# Reading a minibinder's interface with 7-carboxy-7-deazaguanine synthase

The target, 7-carboxy-7-deazaguanine synthase: MMRKINEIFYSLQGEGYHTGTPAVFIRFSGCNLKCSFCDTQHEAGTLMTDDEIIAEVSKYPAVTVILTGGEPSLWIDDALIDRLHEAGKYVCIETNGTRPLPESIDWVTCSPKQGVKLGITRMDEVKVVYEGQDISIYELLPAEHFFLQPCSCNNTALTVDCVMRHPKWRLSLQTHKLIDIR

The starting minibinder, 92 residues long: NEEILAELRKLMERVFYALFDILRERIDANYDRLERLLQELARKYGSEGVDDFIEEIRRVKANGEEISDKVRKKHMRLMDSTYERVKRELAQ

Co-folded model of the target and the binder:
């Protein structure tokens, strides 16, 4: 099976619950939503076979693999997750939550968009980019962890204030940008 | 052989992205681009099942329907089977 891959790279997770964890990032190309605040170039990339993906991932020492992108749910299935598990990997996903996911994924980070219907019912963490919206609408989602992340560079203080008023949420910073890593 | 497969992969990437454009925005231009790319794929590589998929996309458009996960998965299988067929033919 072939999947369109923007890039595969080894770095530290800079966001959310696993901040500071070494991981191989698999950035899938393409998304089913238009987002004004998305800073990832997700249209570039190449088709890779599952054999080619596993070979690239296996070059690096970390057990954690983070499926990200565009929207990884457009490309992934049980077969890919099984291959990653056979390679001894712990599989995390970053998703907009609009489409069903393979059940065997080890950690699900959902980044819901305002006004967009979710297609998943399982998530370990919710991570929302704060633009001043009402975040209480997400608090009924079935996650154990809730993170609020500033919209790039301009609203950190407002995001901190919001987190302090809503203690169910924790602050997520893009720490990889602070230390200038991918 | 590797050059031909690389060219096939590049065309298939454009086909995938044309489908994703329809997921984001259902306008005539996006459907037209997907159909033209699928016709090019069929012309260059003799893709079995491509004509049936074009007709399915035309029906989905005519009915005002969203492209379902079933249709998207059928598209993925069609692209994969096309690649594997061409790869086998080149190995002969």
């Amino acid at each position: 099976m072939m999947r369109k891959i923007n890039e595969i790279f080894y770095s530290l997770q800079g966001e959310g619950y696993h901040t500071g964890t070494p991981a191989v990032f698999i950035r899938f190309s393409g998304c089913n939503l238009k987002c004004s605040f998305c800073d990832t170039q997700h249209e570039a990339g190449t088709l890779m076979t599952d054999d080619e993906i596993i070979a690239e991932v296996s070059k690096y020492p970390a057990v954690t693999v983070i499926l990200t992108g565009g929207e990884p749910s457009l490309w992934i299935d049980d077969a890919l997750i099984d291959r990653l598990h056979e390679a001894g990997k712990y599989v995390c996903i970053e998703t907009n939550g609009t489409r069903p996911l393979p059940e065997s994924i080890d950690w699900v980070t959902c980044s819901p968009k305002q006004g967009v219907k979710l297609g998943i019912t399982r998530m370990d963490e919710v991570k929302v980019v704060y633009e001043g919206q009402d975040i209480s609408i997400y608090e009924l989602l079935p996650a154990e962890h809730f993170f609020l992340q500033p919209c790039s560079c301009n609203n950190t203080a407002l995001t901190v204030d919001c987190v302090m008023r809503h203690p169910k949420w924790r602050l997520s910073l893009q720490t990889h940008k602070l230390i200038d890593i991918r | 052989n590797e050059e031909i497969l690389a060219e096939l992969r590049k065309l298939m990437e454009r086909v995938f992205y044309a489908l994703f454009d329809i997921l984001r925005e259902r306008i005539d231009a996006n459907y037209d681009r997907l159909e033209r790319l699928l016709q090019e794929l069929a012309r260059k590589y003799g893709s079995e099942g491509v004509d049936d998929f074009i007709e399915e996309i035309r029906r989905v458009k005519a009915n005002g329907e969203e492209i379902s996960d079933k249709v998207r998965k059928k598209h993925m299988r069609l692209m994969d089977s096309t690649y594997e067929r061409v790869k086998r033919e080149l190995a002969q």

The target's site includes a hydrophobic patch around Leu47, Leu74 and Trp75, a loop from Ser29 to Lys34, the N-terminal residues, and Arg99. The binder faces it mainly with helices 1 and 4. All structures and outcomes here are model predictions, not experimental results. Each design is compared with the baseline, the best design so far.

## Helix 1 and the loop that follows

Binder Arg9 hydrogen-bonds to the target's Leu47 backbone and forms a salt bridge with Glu52, while binder Leu23 rests on target Asn32. Do arginine 9 to tyrosine and leucine 23 to histidine make a stronger or weaker binder? Weaker, by prediction, and without a reliable pose. Losing the charge pair or the nonpolar contact could be responsible.

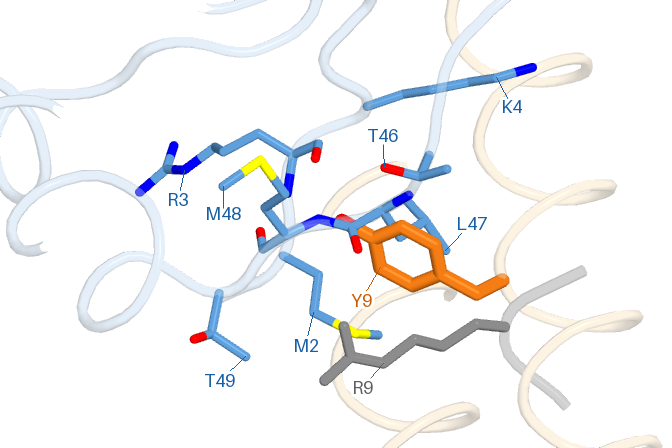
Arginine 9 to tyrosine, overlaid on the baseline pose, with the old side chain gray, the new one orange, and target residues including Lys4 and Leu47 blue. These views use one predicted model apiece and draw its polar contacts as dashes; the text goes by what most predictions agree on, which may be fewer bonds.

Binder Phe20 lies against target Gly30, Leu74 and Trp75, and Glu25, in the binder's loop, pairs with target Lys34. Does binding rise after phenylalanine 20 to valine and glutamate 25 to alanine? No, predicted binding falls steeply, and the pose is uncertain. Valine is probably too short to replace the ring, though alanine may contribute.

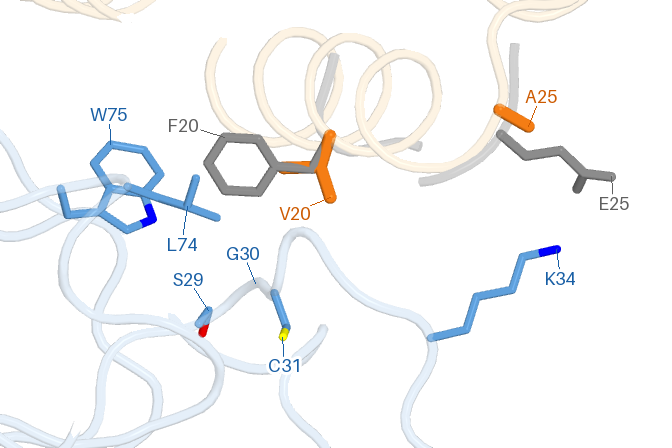
Phenylalanine 20 to valine and glutamate 25 to alanine, near target Lys34, Leu74 and Trp75.

Binder Tyr17 touches target Glu43, and binder Arg24 lies along the target's loop, hydrogen-bonding to the Cys31 backbone. Should we prioritize tyrosine 17 to arginine and arginine 24 to serine, with glutamate 25 to tyrosine at the Lys34 salt bridge? Yes, predicted binding rises, and this becomes the baseline. Arg17 and Ser24 only graze the target, while Tyr25 packs against its Lys34. A ring may suit lysine's long carbon chain, but no substitution is isolated.

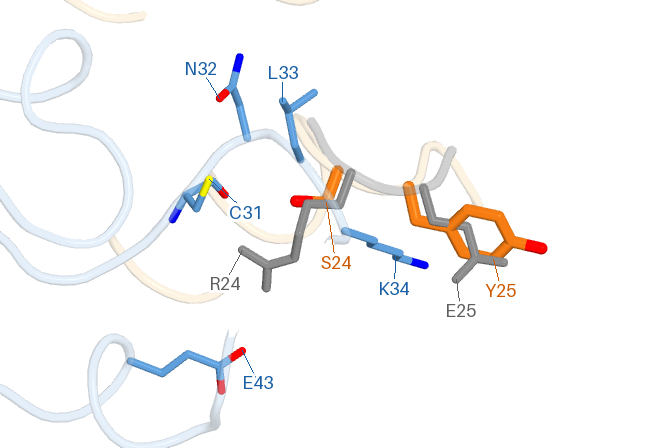
Arginine 24 to serine and glutamate 25 to tyrosine, beside target Cys31 through Lys34.

Binder Phe16 contacts target Leu47 and Trp75; Asp80, on helix 4, hydrogen-bonds to the target's Met1 backbone. Is binding stronger or weaker with phenylalanine 16 to tryptophan and aspartate 80 to serine? Far weaker in the model, with no dependable pose. Serine may be too short to keep that hydrogen bond.

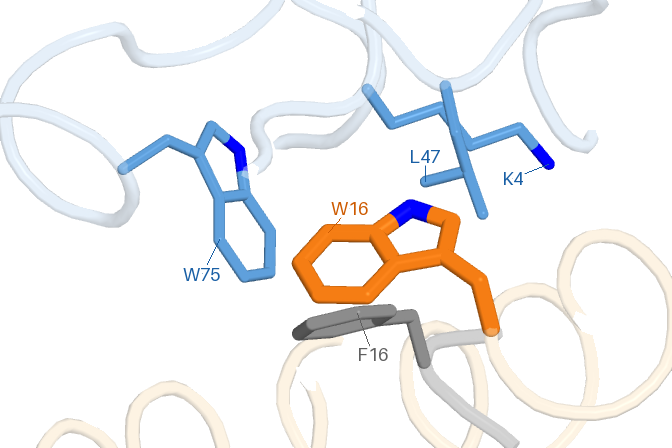
Phenylalanine 16 to tryptophan, near target Lys4, Leu47 and Trp75.

Binder Ser24 just brushes target Cys31, Asn32 and Leu33. Does binding rise with serine 24 to arginine alone? No, computed binding drops sharply, and the binder cannot be placed reliably. Arginine fits here in the starting design, so its effect probably depends on its neighbors.

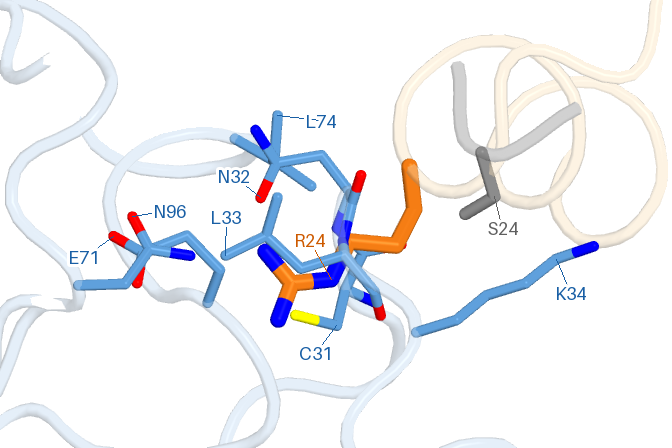
Serine 24 to arginine, overlaid on the baseline pose beside target Cys31 through Lys34.

Binder Arg9 still holds target Leu47 and Glu52, and binder Leu23 now meets target Leu74. Should we favor arginine 9 to lysine with leucine 23 to methionine? Yes, expected binding improves, and both carry forward. Lys9 loses the salt bridge but keeps the backbone hydrogen bond and packs against Leu47. Met23 reaches target Leu74 and Arg99, perhaps helped by its longer, flexible chain. Binder Glu13 trades its backbone hydrogen bond for a salt bridge to target Lys4, and binder Ser24 and Ile67 gain hydrogen bonds to target Asn32 and Arg99, respectively.

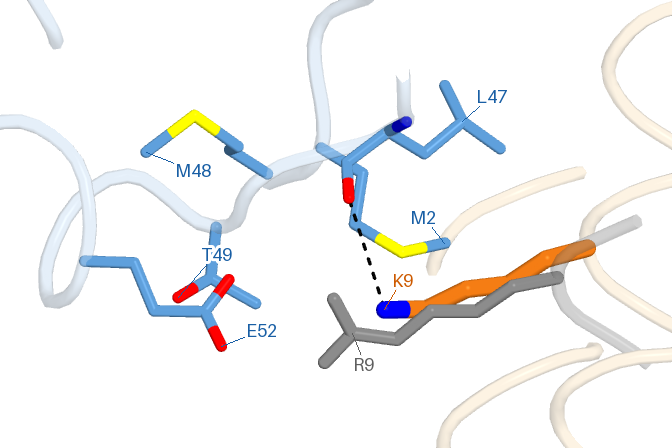
Arginine 9 to lysine, near target Leu47 and Glu52.

## Charged side chains on helices 1 and 4

Binder Glu13 pairs with target Lys4 and touches Leu47, while binder Asp80 holds target Met1. Do glutamate 13 to tyrosine and aspartate 80 to glycine strengthen or weaken binding? They greatly weaken predicted binding, leaving no trustworthy pose. Tyrosine cannot form the salt bridge, and glycine may loosen helix 4.

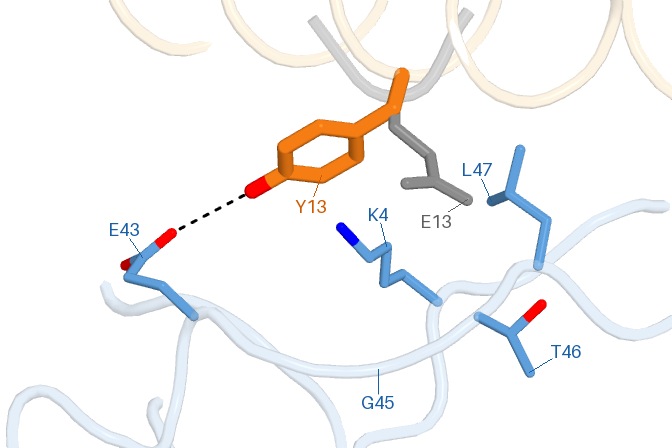
Glutamate 13 to tyrosine, near target Lys4, Thr46 and Leu47.

Binder Asp21 skims target Lys34, and binder Arg72 hydrogen-bonds to the target's Leu74 and Ile76 backbones. Does binding rise after aspartate 21 to histidine, arginine 72 to lysine and, at the Met1 contact, aspartate 80 to asparagine? No, modelled binding falls a long way, and the pose is unresolved. One possible cause is that lysine bridges backbone groups less readily than arginine's broad tip.

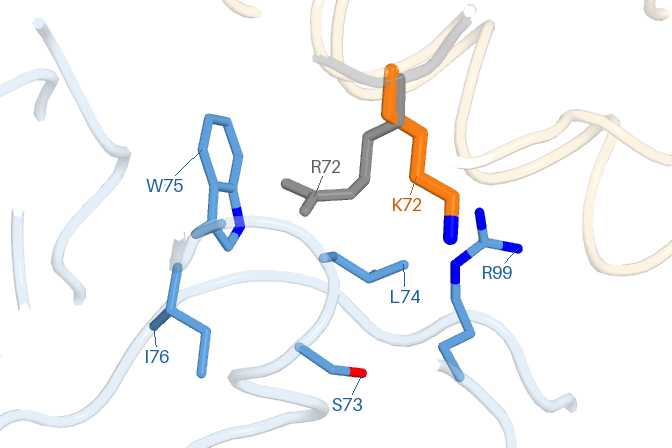
Arginine 72 to lysine, overlaid on the baseline pose near target Leu74, Ile76 and Arg99.

## The middle of helix 1

Binder Arg17 hardly reaches target Glu43. Should we prioritize arginine 17 to phenylalanine? Yes, predicted binding rises, giving a new baseline. Phe17 settles against target Lys4, Ser29, Gly30 and Glu43. This packing apparently outweighs the loss of binder Lys9's hydrogen bond.

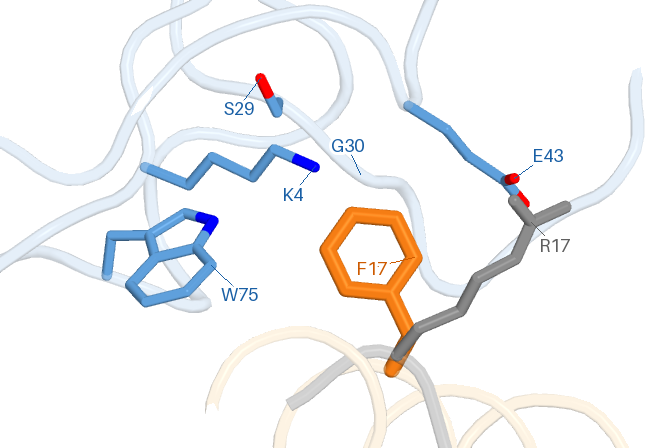
Arginine 17 to phenylalanine, among target Lys4, Ser29, Gly30 and Glu43.

With Phe17 in that niche, binder Phe16 touches target Trp75, and binder Ser24 hydrogen-bonds to the target's Asn32 backbone. Is a design with phenylalanine 16 to tryptophan, phenylalanine 17 to tyrosine and serine 24 to arginine stronger or weaker? Much weaker, the model predicts. The pose shifts: Trp16 meets target Leu47 and Trp75, Arg24 meets target Asn32 and Leu33, and Tyr17 loses target Ser29 and Gly30. The added hydroxyl may fit poorly.

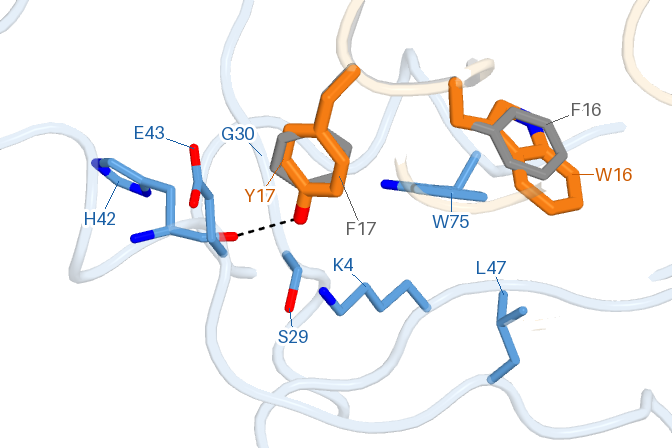
Phenylalanine 17 to tyrosine and phenylalanine 16 to tryptophan, near target Ser29, Glu43, Leu47 and Trp75.

Starting from those same baseline contacts, does binding rise with just phenylalanine 17 to tyrosine and serine 24 to arginine? No, predicted binding falls heavily. Tyr17 hydrogen-bonds to target Ser29 but leaves Lys4 and Glu43, while Arg24 bonds to the target's Leu33 backbone. The new hydrogen bonds may not repay the lost packing.

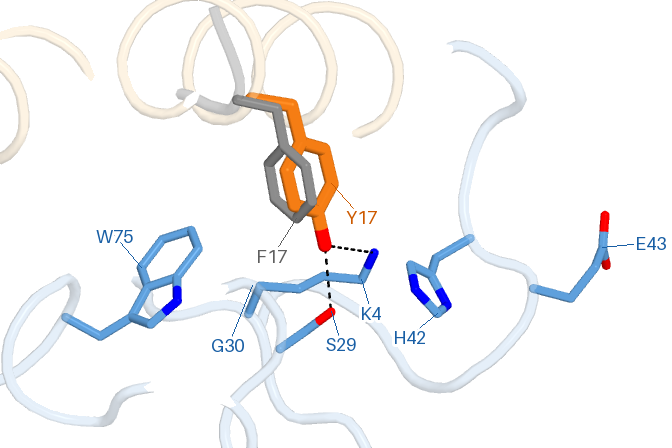
Phenylalanine 17 to tyrosine, near target Lys4, Ser29, Gly30 and Glu43.

Should we pursue phenylalanine 16 to arginine, serine 24 to asparagine and aspartate 80 to leucine, at the contacts with target Trp75, Asn32 and Met1? No, expected binding is far lower, with no convincing pose. A charge on the hydrophobic patch could be costly, and leucine's side chain cannot hydrogen-bond.

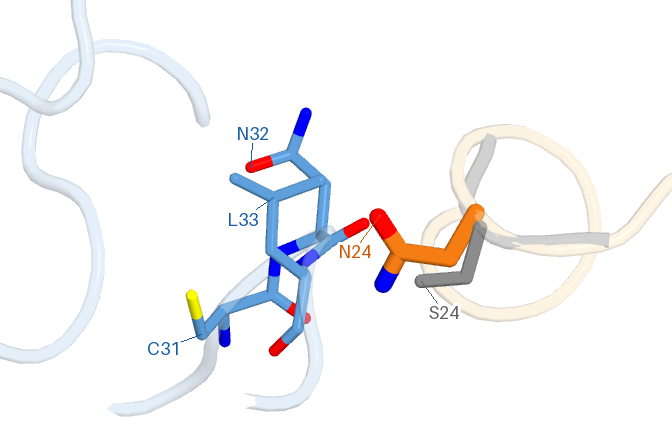
Serine 24 to asparagine, overlaid on the baseline pose beside target Cys31, Asn32 and Leu33.

## From the target's N-terminus to Arg99

Binder Met12 touches target Met2 and Leu47; binder Met76 covers target Met1, Arg3 and Trp75. Do methionine 12 to threonine and methionine 76 to valine, with aspartate 80 to phenylalanine beside Met1, give a stronger or weaker binder? Far weaker by prediction, and its placement is uncertain. Short, branched threonine and valine probably lack methionine's reach, though Asp80 is lost too.

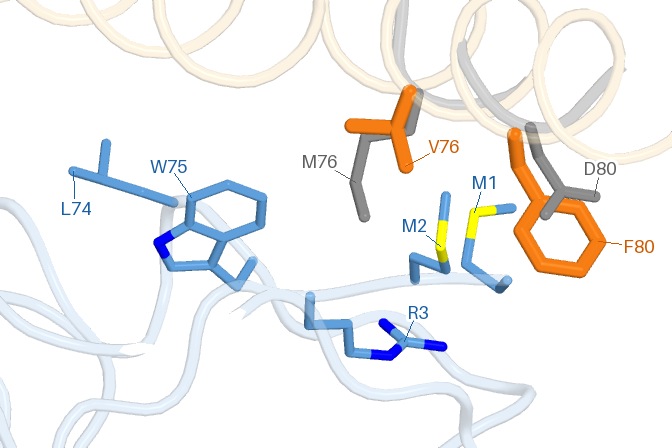
Methionine 76 to valine and aspartate 80 to phenylalanine, overlaid on the baseline pose near target Met1, Arg3 and Trp75.

Binder Met23 rests against target Leu74 and Arg99. Does binding rise after methionine 23 to leucine? No, computed binding falls sharply. Leu23 only grazes both, and the salt bridge from binder Glu13 to target Lys4 disappears, although polar contacts form elsewhere. Reach seems to matter here beyond hydrophobicity.

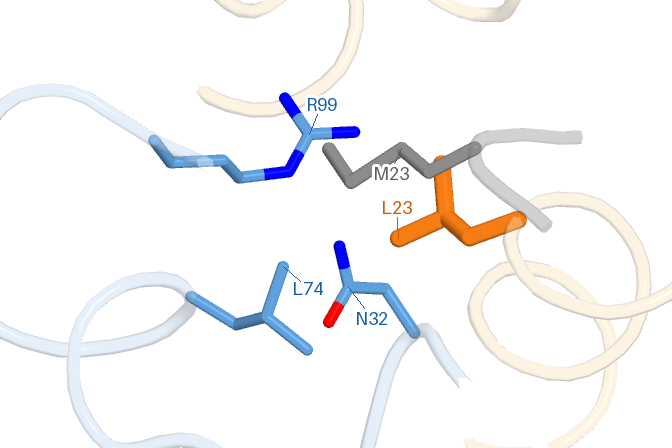
Methionine 23 to leucine, near target Asn32, Leu74 and Arg99.

Binder Phe16 and Ser24 still contact target Trp75 and Asn32. Should we prioritize phenylalanine 16 to tryptophan with serine 24 to arginine? Yes, predicted binding rises, and both join the baseline. Trp16 spans target Leu47 and Trp75, though binder Met12 leaves Leu47. Arg24 hydrogen-bonds to the target's Cys31 backbone and lies along Asn32 and Leu33. Both larger side chains may fill the site better. Only position 17 separates this design from the poorly ranked one with Trp16, Tyr17 and Arg24, which implicates that tyrosine's hydroxyl.

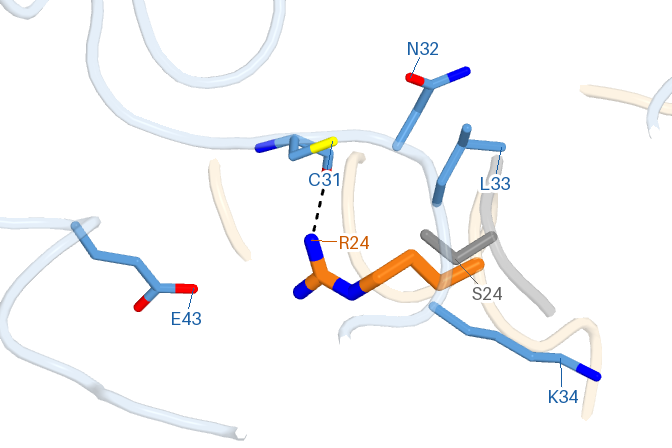
Serine 24 to arginine, beside target Cys31, Asn32 and Leu33.

On helix 4, Asp69 touches target Pro100, and Asp80 keeps its bond to target Met1. Is binding stronger or weaker after aspartate 69 to asparagine and aspartate 80 to valine? Far weaker in the model, with no reliable pose, so the baseline stands. Losing the Met1 hydrogen bond or the negative charges could explain it.

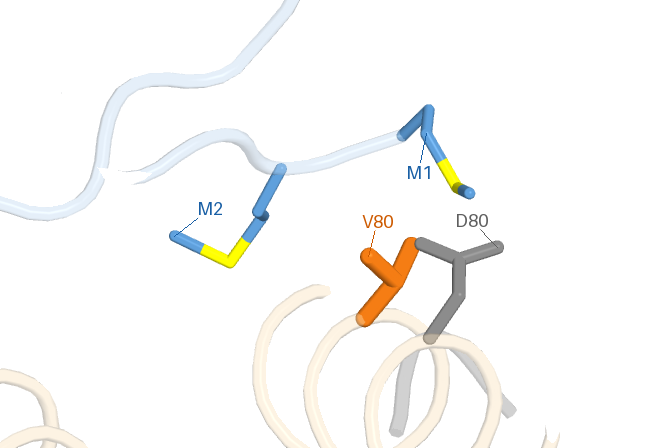
Aspartate 80 to valine, near target Met1 and Met2.

## The whole interface

The best design carries Lys9, Trp16, Phe17, Met23 and Tyr25, with Arg24 restored, and is predicted to bind far better than the start.

Its sequence: NEEILAELKKLMERVWFALFDIMRYRIDANYDRLERLLQELARKYGSEGVDDFIEEIRRVKANGEEISDKVRKKHMRLMDSTYERVKRELAQ

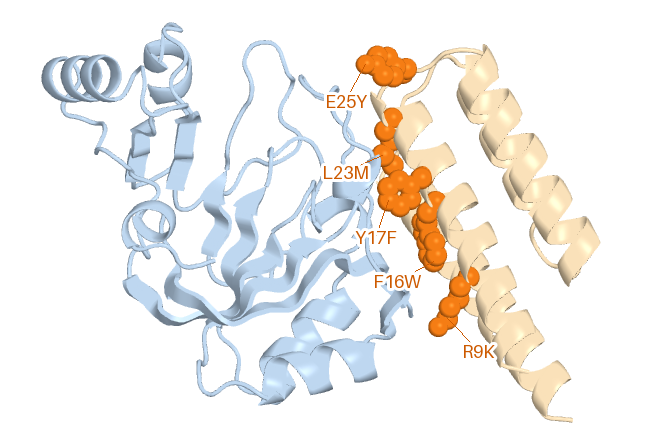
The final complex, with the target pale blue, the binder pale orange, and side chains that differ from the start as orange spheres.

What, then, does this target want? The predictions favor an aromatic face on helix 1: Trp16 and Phe20 over the target's hydrophobic patch, and Phe17 against its Ser29 and Gly30. They also favor a long, flexible Met23 reaching target Leu74 and Arg99. Phe17 and Met23 have the clearest support, from single substitutions. Along the target's loop, binder Tyr25 supplies packing, while Arg24 seems to suit only some combinations of neighbors.

Around this core, the favored design keeps binder Glu13 paired with target Lys4, binder Arg72 bonded to the backbone around target Leu74, and binder Met12, Met76 and Asp80 against the target's N-terminus. Every design that replaces Asp80 fares far worse, though none changes it alone. The predictions argue against tyrosine at binder position 17 and leucine at 23 and, more tentatively, against a charge at 16 or shorter side chains at 12, 20 and 76.